# Nanobody mutations against UPF0758 protein ABC2615

The target is UPF0758 protein ABC2615 from Shouchella clausii.

Target sequence: MTLLIRDVPQTERPRERFIREGAKALSNQEIVAILLRTGTKQSSALHVASTLLSQFPTLAMFSEAPLEEIQKVPGIGMAKAIELSAAIELGRRIQRETKLVRPVISSPEDAAELVSEDMRGLQQEHFVALYLNTKNHVIKQKTLFIGSLNASIVHPREVFKEALQSSSASVICLHNHPSGDPSPSPEDISVTKRLRQAGAILGIELLDHIIVGDGCFISLKERGFFATIS

Starting nanobody, numbered sequentially rather than by an antibody scheme: EVQLVESGGGLVQPGGSLRLSCAASGFTYNILSIGWFRQAPGQEREFVAAIRLRRGTTDYSDSAEGRFTISRDNAKNTVYLQMNSLKPEDTGVYFCARGTLGGRYGTWSVWGQGTQVTVSS

Co-folded model of the target and the binder:
């Protein structure tokens, strides 16, 4: 016996569950059922979605299905097949745009660009660490501290704990100045020296400390605050 | 204090060309992006073009693409907007600004005073 969506208790209807619990709570069948909108006289949209997904061993194979294959499922005509294929294509384009999944940092500008828009308008200083692998790919970004920075608040333990847990080769630190002026304070320089010393001991180099202003930045390494080895 | 100063505006006939300059002075830090915007009387400020200063990557509005070229001269700390095939609808005050990203979707601040461009026969 085929179950129609209107016969399903209201708490189990896909669109109503989406509103109440969000998209992440829904099954693949429920998501597809929402895209299909309606079923047939004999089958609910949820049943049609289940039948469709059963034709493909994996979502990857479903995502590659041509319109003709999708239409073979009873209840899916040209219009619905196009809607499903369009949704899949939109998802691919979104993933492709975000598939700069691990940004590569080859300059201070790369690091500053990565965080600058997120830091715009923040009312307090946010201290952020980028954790890098041996190829300078960003494997993790984490906000470690919020508030006026000083050496007692920005503790090397917290910065390098995350680096050890993620098996990082190196770290770049950044923070914003709410004023928009990226000029370093004496505390910024002091924190940087402490973090460099800790990184040297741990074998996880602090590559730079970047201060982000409004559309601008300063690299403490470029400004000579990272001592050179004679 | 960092300032952006526009120049190169003027009166030109349709089909003509102008080169606008945005000179940045007082650098004590790195600027991420410079963009050009324009404003016709009674209209909202409109994005024209942007450039990421260290990478050189550019972005253009639909109306600018193919006719305008944004470029930089690091030796002079100046960004240029070469405007060709000018049309009456290009008339307005042109402003440069600095931003967080090199495209129309960035956040823009620290605006120049503007330079007038008038395209009329």
């Amino acid at each position: 016996m085929t179950l129609l969506i209107r016969d399903v208790p209201q708490t189990e209807r896909p669109r109503e569950r989406f509103i109440r619990e969000g998209a992440k709570a829904l099954s693949n069948q429920e998501i597809v059922a929402i895209l299909l909108r309606t079923g047939t006289k004999q089958s609910s949209a949820l049943h049609v979605a289940s039948t469709l997904l059963s034709q493909f061993p994996t979502l990857a194979m479903f995502s590659e299905a041509p319109l003709e294959e999708i239409q073979k499922v009873p209840g899916i005509g040209m219009a619905k097949a196009i809607e499903l294929s369009a949704a899949i294509e939109l998802g691919r384009r979104i993933q492709r745009e975000t598939k700069l999944v691990r940004p590569v940092i080859s300059s201070p500008e790369d690091a500053a660009e990565l965080v600058s828009e997120d830091m715009r308008g923040l009312q307090q200083e946010h201290f952020v660490a980028l954790y890098l692998n041996t190829k300078n790919h960003v494997i993790k970004q984490k906000t470690l501290f919020i508030g006026s920075l000083n050496a007692s608040i920005v503790h090397p333990r917290e910065v390098f704990k995350e680096a050890l847990q993620s098996s990082s080769a190196s770290v770049i630190c950044l923070h914003n100045h709410p004023s928009g002026d990226p000029s370093p304070s004496p505390e910024d320089i002091s924190v940087t020296k402490r973090l460099r010393q800790a990184g040297a001991i741990l074998g996880i180099e602090l590559l730079d400390h970047i201060i982000v202003g409004d559309g601008c930045f300063i690299s403490l390494k470029e400004r000579g605050f990272f001592a050179t080895i004679s | 204090e960092v300032q952006l100063v526009e120049s190169g505006g003027g009166l030109v006939q349709p089909g003509g060309s102008l080169r606008l300059s945005c000179a940045a002075s007082g650098f004590t830090y790195n600027i991420l992006s410079i963009g050009w915007f324009r404003q016709a009387p009674g209209q909202e400020r409109e994005f024209v073009a942007a450039i990421r200063l260290r990478r050189g990557t550019t972005d253009y509005s639909d109306s600018a693409e193919g006719r305008f070229t944004i470029s930089r001269d690091n030796a002079k700390n100046t960004v240029y907007l070469q405007m060709n095939s000018l049309k009456p609808e290009d008339t307005g005050v042109y402003f440069c600004a600095r931003g967080t990203l090199g495209g129309r979707y960035g956040t823009w601040s620290v605006w120049g005073q503007g330079t007038q461009v008038t395209v009329s026969s």

All structures and effects on binding described here are computed, not measured.

## Y29G/T107V

Predicted affinity increases with Y29G in CDR1 and T107V in CDR3. Binder Y29 lies against target P182, C216 and I218, whereas glycine only grazes the surface. Its neighbour T28 now rests on target P182 and gives up a backbone hydrogen bond to R223. At binder position 107, valine keeps threonine's contact with target R120 and replaces a hydrogen bond to E117 with packing.

Removing the ring may let CDR1 settle differently, or valine may suit the aliphatic parts of those charged side chains, but the effects cannot be separated. Both mutations are carried forward.

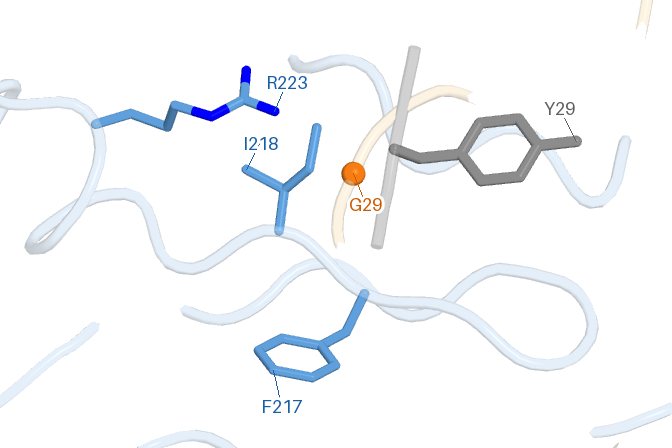
Y29G near target F217, I218 and R223, with the old binder laid onto the new pose, the old side chain in gray, the new residue in orange and the target's residues in blue. Here and below, any dashes link polar atoms that lie close in one sampled model; the description keeps to bonds found in a majority of the models.

## R54F/R55K

The CDR2 pair R54F/R55K is predicted to be deleterious. Phenylalanine at 54 still lies against target E109 and F217, but cannot form arginine's salt bridge to E222. Lysine at 55 preserves the salt bridges to target D110 and E113, so the lost charge at 54 is the likelier cause.

Binder N30 also loses a hydrogen bond to the target F217 backbone, and new contacts appear with target P57, T58 and E64, outside the previous site. The variant is dropped.

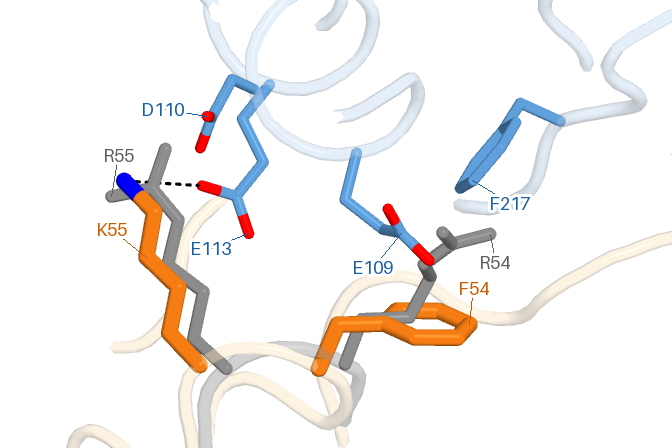
R54F/R55K with target E109, D110, E113 and F217, the old binder superimposed on the new pose.

## L101F

On its own, L101F in CDR3 is predicted to be neutral. Leucine only brushes target E113, and phenylalanine makes similarly faint contact with E113 and E117. Nearby, binder T100 shifts its packing from target S116 to E117, while binder L32 and R55 gain contacts with target E113 and S106, respectively. In this setting the ring probably buries too little surface to matter, and the best design so far keeps leucine.

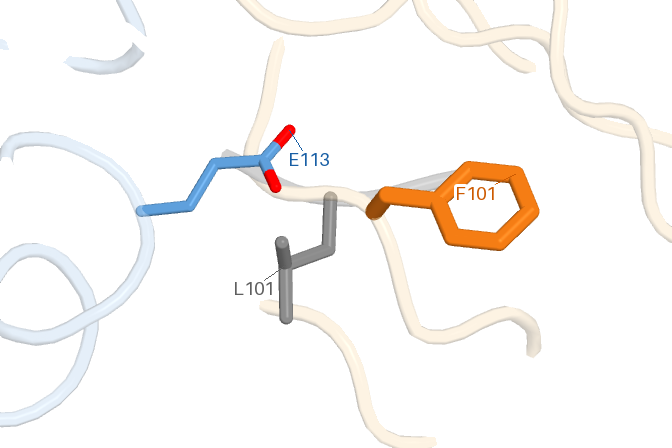
L101F beside target E113.

## G29Y/N30S

G29Y/N30S in CDR1 leaves predicted affinity about the same. The restored tyrosine again covers target P182, C216 and I218, and binder T28 returns to its hydrogen bond with target R223. Serine at 30 loses asparagine's side-chain hydrogen bond to the target F217 backbone, but keeps the packing and the main-chain hydrogen bond with that residue.

A bond between backbones needs no particular side chain, which may explain the tolerance, although the mutations could also offset each other. Neither is kept.

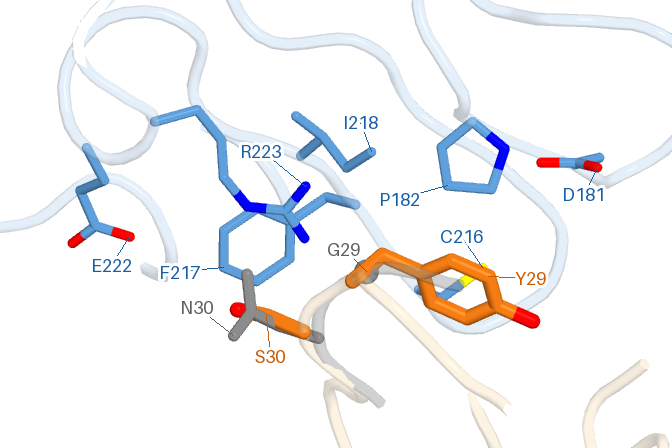
G29Y/N30S among target residues including P182, C216, F217, I218 and R223.

## R54M/T100K

With R54M in CDR2 and T100K in CDR3, predicted affinity decreases sharply. In the best design so far, R54 pairs with target E222 and lies against E109 and F217, while binder T100 touches target S116 and hydrogen-bonds to E117. The variant cannot be placed reliably on the target, so its contacts are unknown. Methionine lacks the charge for the salt bridge, and lysine may be too long for threonine's place, but either explanation is an inference. Both mutations are discarded.

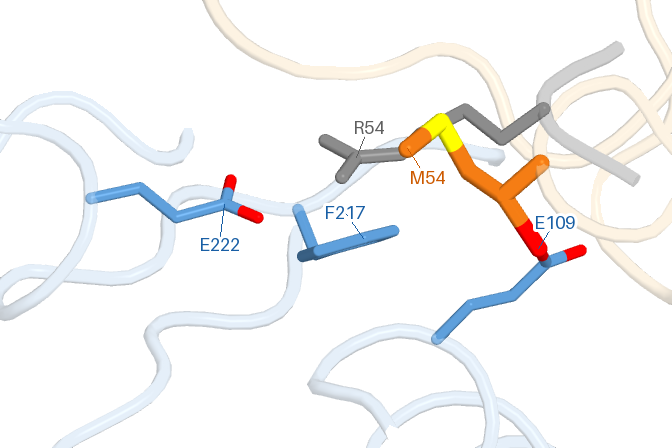
R54M with target E109, F217 and E222.

## L32F/R55K/G102R

L32F/R55K/G102R, which alters each CDR, is far superior by the score. Binder L32 contacts target G215 and F217; phenylalanine extends this to A112, S116 and C216 while keeping the main-chain hydrogen bond to G215. Binder K55 retains the salt bridge to target D110 but not the one to E113. Arginine at 102 just reaches target E117, where glycine has no lasting contact.

Elsewhere, binder L101 gains packing against target E109, while binder T100 and S109 lose contacts with target S116 and D214. Fuller coverage of the patch beside target F217 and extra positive charge near an acidic helix are both plausible contributors. All three mutations are carried forward.

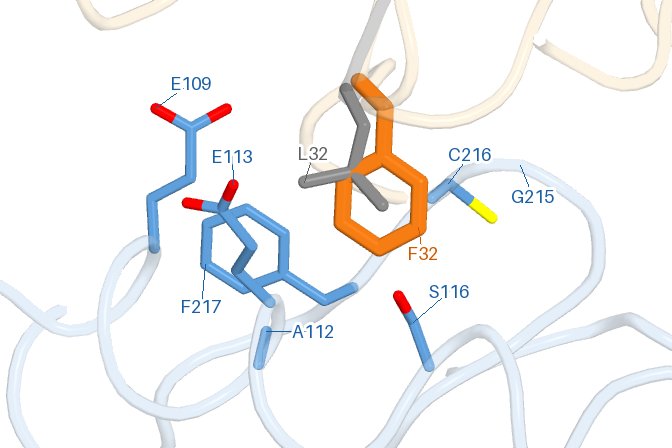
L32F with target A112, S116, G215, C216, F217 and their neighbours.

## R54Y/L101G/V107T

R54Y in CDR2 with L101G/V107T in CDR3 is inferior by the score to the best design so far. Tyrosine at 54 spreads over target P108, E109, F217 and E222, but offers E222 a hydrogen bond in place of a salt bridge. Glycine at 101 gives up leucine's packing against target E109 and E113. Threonine at 107 adds hydrogen bonds to target E117.

The added contacts apparently do not make up for the lost charge, the lost leucine side chain, or both. The variant is set aside.

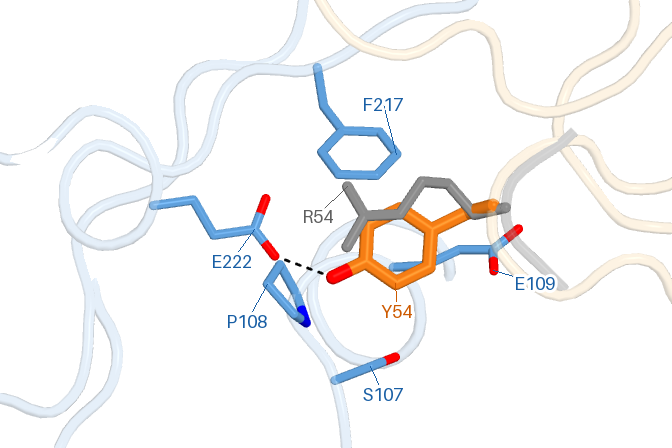
R54Y with target S107, P108, E109, F217 and E222.

## L101F/G103L

A slight increase in predicted affinity follows L101F/G103L in CDR3. Phenylalanine at 101 rests against target E113 and E117, where leucine meets E109 and E113. Binder position 103 has no persistent target contact before or after. In CDR2, R54 gains a salt bridge to target E109 and K55 gains one to target E113, although binder F32 loses its main-chain bond to target G215.

Because L101F alone is predicted to be neutral in the earlier background, this small gain may depend on the changed neighbours or on an indirect effect of L103 on loop shape. Both mutations are kept.

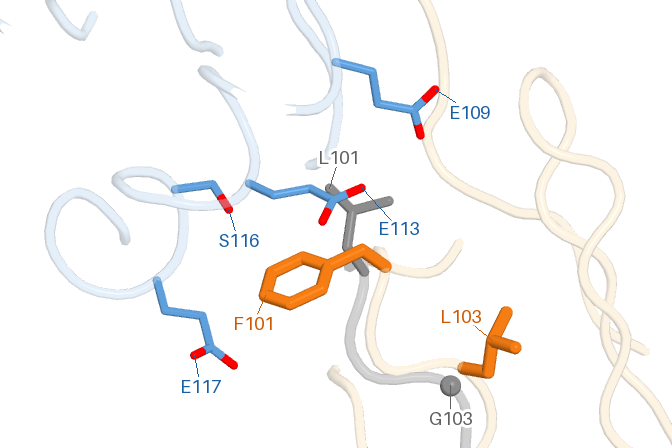
L101F/G103L with target E109, E113, S116 and E117.

## N30H/F32P/R102S

Combining N30H/F32P in CDR1 with R102S in CDR3 decreases predicted affinity. Histidine at 30 keeps the backbone pairing with target F217 and trades asparagine's side-chain bond for one to E222. Proline at 32 only skims the patch that phenylalanine covers, and binder F101 takes up contacts there with target E109, A112 and S116. Serine at 102 loses the salt bridge that arginine makes with target E117 in the best design so far.

The losses at binder positions 32 and 102 are the most evident explanations, though their shares are unknown. None of these mutations is retained.

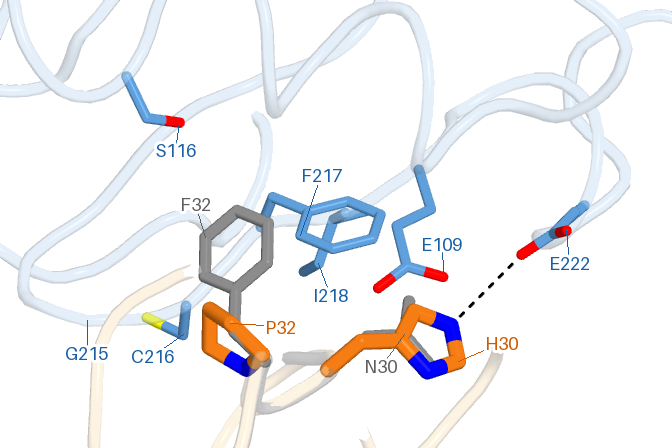
N30H/F32P with target residues including G215, C216, F217 and E222.

## G29Y/F101Y

G29Y in CDR1 with F101Y in CDR3 is predicted to be strongly deleterious. Tyrosine at 29 regains its contacts with target P182, C216 and I218, while tyrosine at 101 holds target E113 but loses E117. Binder R54 loses its salt bridge to target E109 and its packing against F217, and binder E1 comes close to the like-charged target D181.

G29Y also occurs in an earlier variant predicted to be neutral, so suspicion falls on the added hydroxyl at 101, which may be costly to bury. The backgrounds differ, however, and the contacts do not clearly explain so large a drop. The best design so far stands.

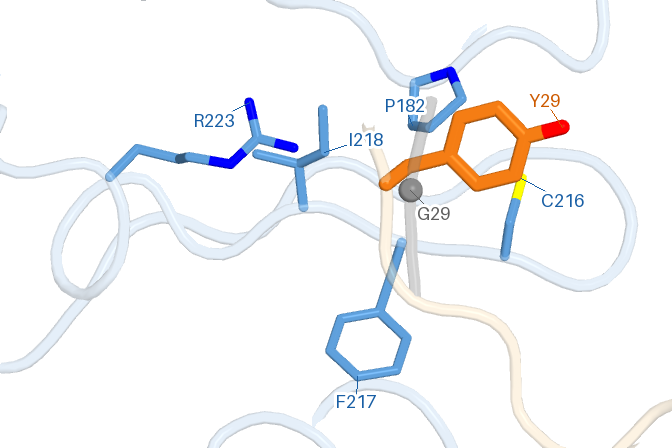
G29Y with target P182, C216, F217, I218 and R223.

## G29N/N30V

By the score, G29N/N30V in CDR1 is about level with the best design so far. Asparagine at 29 packs against target P182, C216 and I218, which glycine hardly reaches. Valine at 30 loses the side-chain hydrogen bond but preserves the backbone pairing and packing with target F217. This again suggests that the main chain matters most at 30, and that filling the space at 29 offers little. The variant is not adopted.

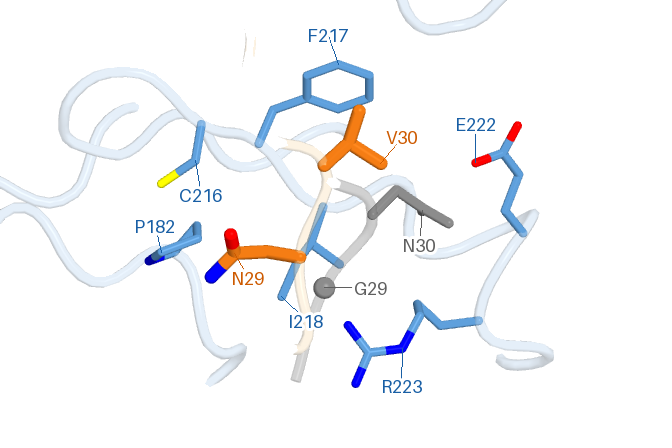
G29N/N30V with target P182, C216, F217, I218, E222 and R223.

## N30I/R52H/F101R

A large decrease in predicted affinity accompanies N30I/R52H/F101R, which spans all the CDRs. No dependable bound arrangement emerges, so only the old contacts can guide interpretation. Binder N30 pairs with target F217, binder R52 forms salt bridges with target E109 and E113, and binder F101 lies on target E113 and E117.

Histidine is shorter than arginine and mostly uncharged, so it probably cannot maintain those bridges. The other mutations may contribute too, and all are discarded.

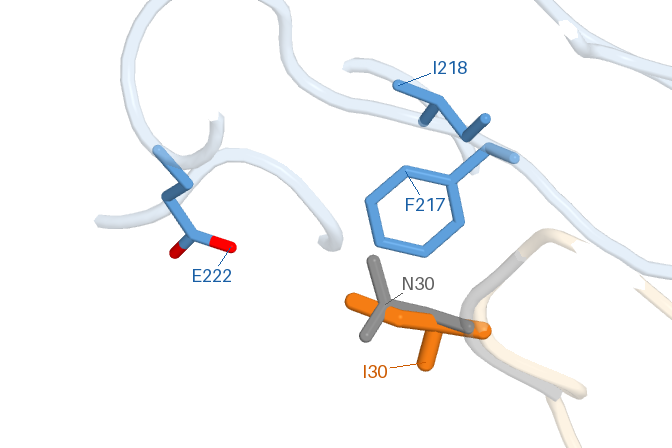
N30I with target F217, I218 and E222.

## R52N/R98H

R52N in CDR2 with R98H in CDR3 is far inferior by the score. At binder position 52, salt bridges to target E109 and E113 shrink to a hydrogen bond with E109. Binder R98 engages target D214 through both a salt bridge and a hydrogen bond to its backbone, whereas histidine reaches only G215.

Both replacements remain polar, which suggests that these acidic sites favor arginine's charge and reach over hydrogen bonding alone. The cost cannot be divided between the positions, and both arginines stay.

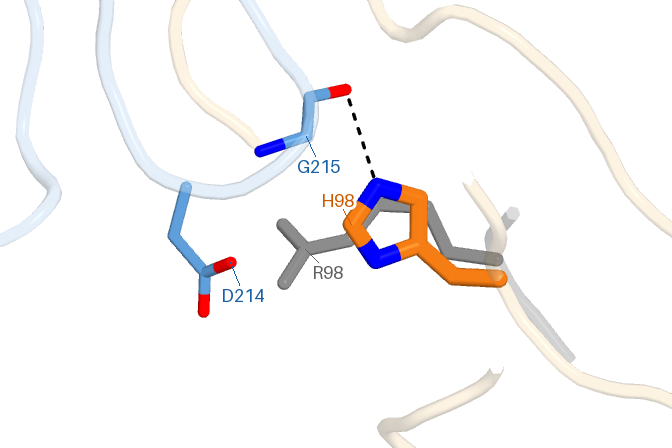
R98H with target D214 and G215.

## F32I

The single CDR1 mutation F32I is predicted to be beneficial. Isoleucine keeps the packing against target G215, C216 and F217 and restores the main-chain hydrogen bond to G215. It gives up target E109, A112 and S116, which binder F101 takes over as it leaves target E117.

The smaller side chain seems to make room for the CDR3 ring, so that the loops share the patch. Predicted affinity increases even though binder R54 and K55 lose their respective salt bridges to target E109 and E113. The mutation is kept.

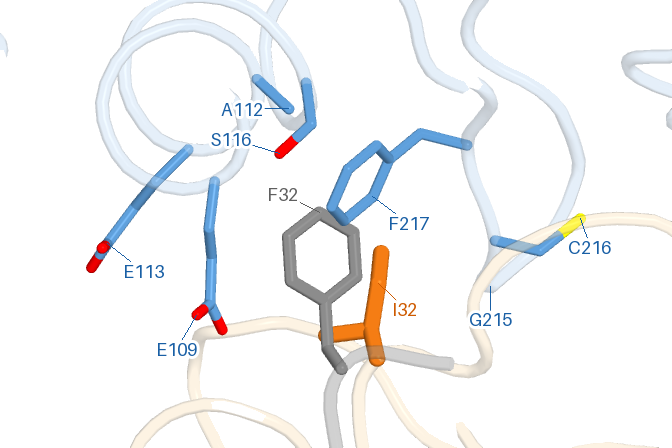
F32I with target E109, A112, E113, S116, G215, C216 and F217.

## Y29G/L32I/R55K/L101F/G102R/G103L/T107V

The best design overall carries these mutations relative to the starting nanobody. It is far superior to the start by the score, and its interface is predicted with confidence.

Final sequence: EVQLVESGGGLVQPGGSLRLSCAASGFTGNIISIGWFRQAPGQEREFVAAIRLRKGTTDYSDSAEGRFTISRDNAKNTVYLQMNSLKPEDTGVYFCARGTFRLRYGVWSVWGQGTQVTVSS

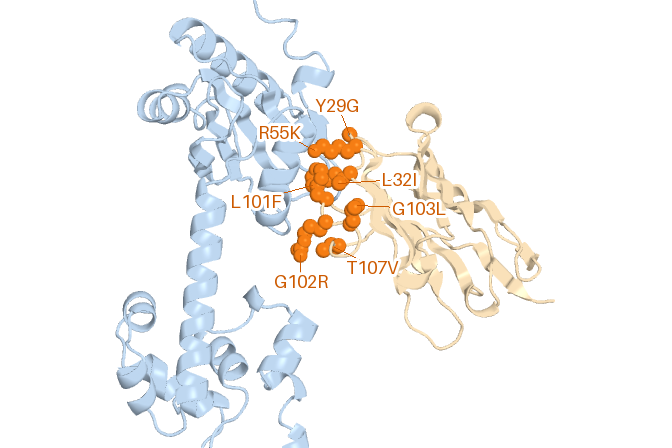
The whole final complex, with the target in pale blue, the binder in pale orange and side chains that differ from the start as orange spheres.

## What the target wants from a binder

The predictions favor long, positively charged side chains facing the target's acidic residues. Binder R52 pairs with target E109 and E113, R54 with target E222, K55 with target D110, R98 with target D214, and R102 with target E117. Either lysine or arginine makes the bridge at 55.

They also favor backbone pairing of binder positions 30 and 32 with target F217 and G215. Position 30 appears to tolerate asparagine, serine or valine. Position 32 suits a hydrophobic side chain, with isoleucine preferred to phenylalanine when binder F101 can cover target A112 and S116. Glycine suffices at binder position 29, and valine at 107 rests on target R120.

The main thing to avoid is replacing binder R52, R54 or R98, since every variant that does so has lower predicted affinity. Proline at 32, lysine at 100, serine at 102, and glycine, tyrosine or arginine at 101 also appear only in variants predicted to be deleterious. All of these come in combination with other mutations, so their individual costs remain uncertain.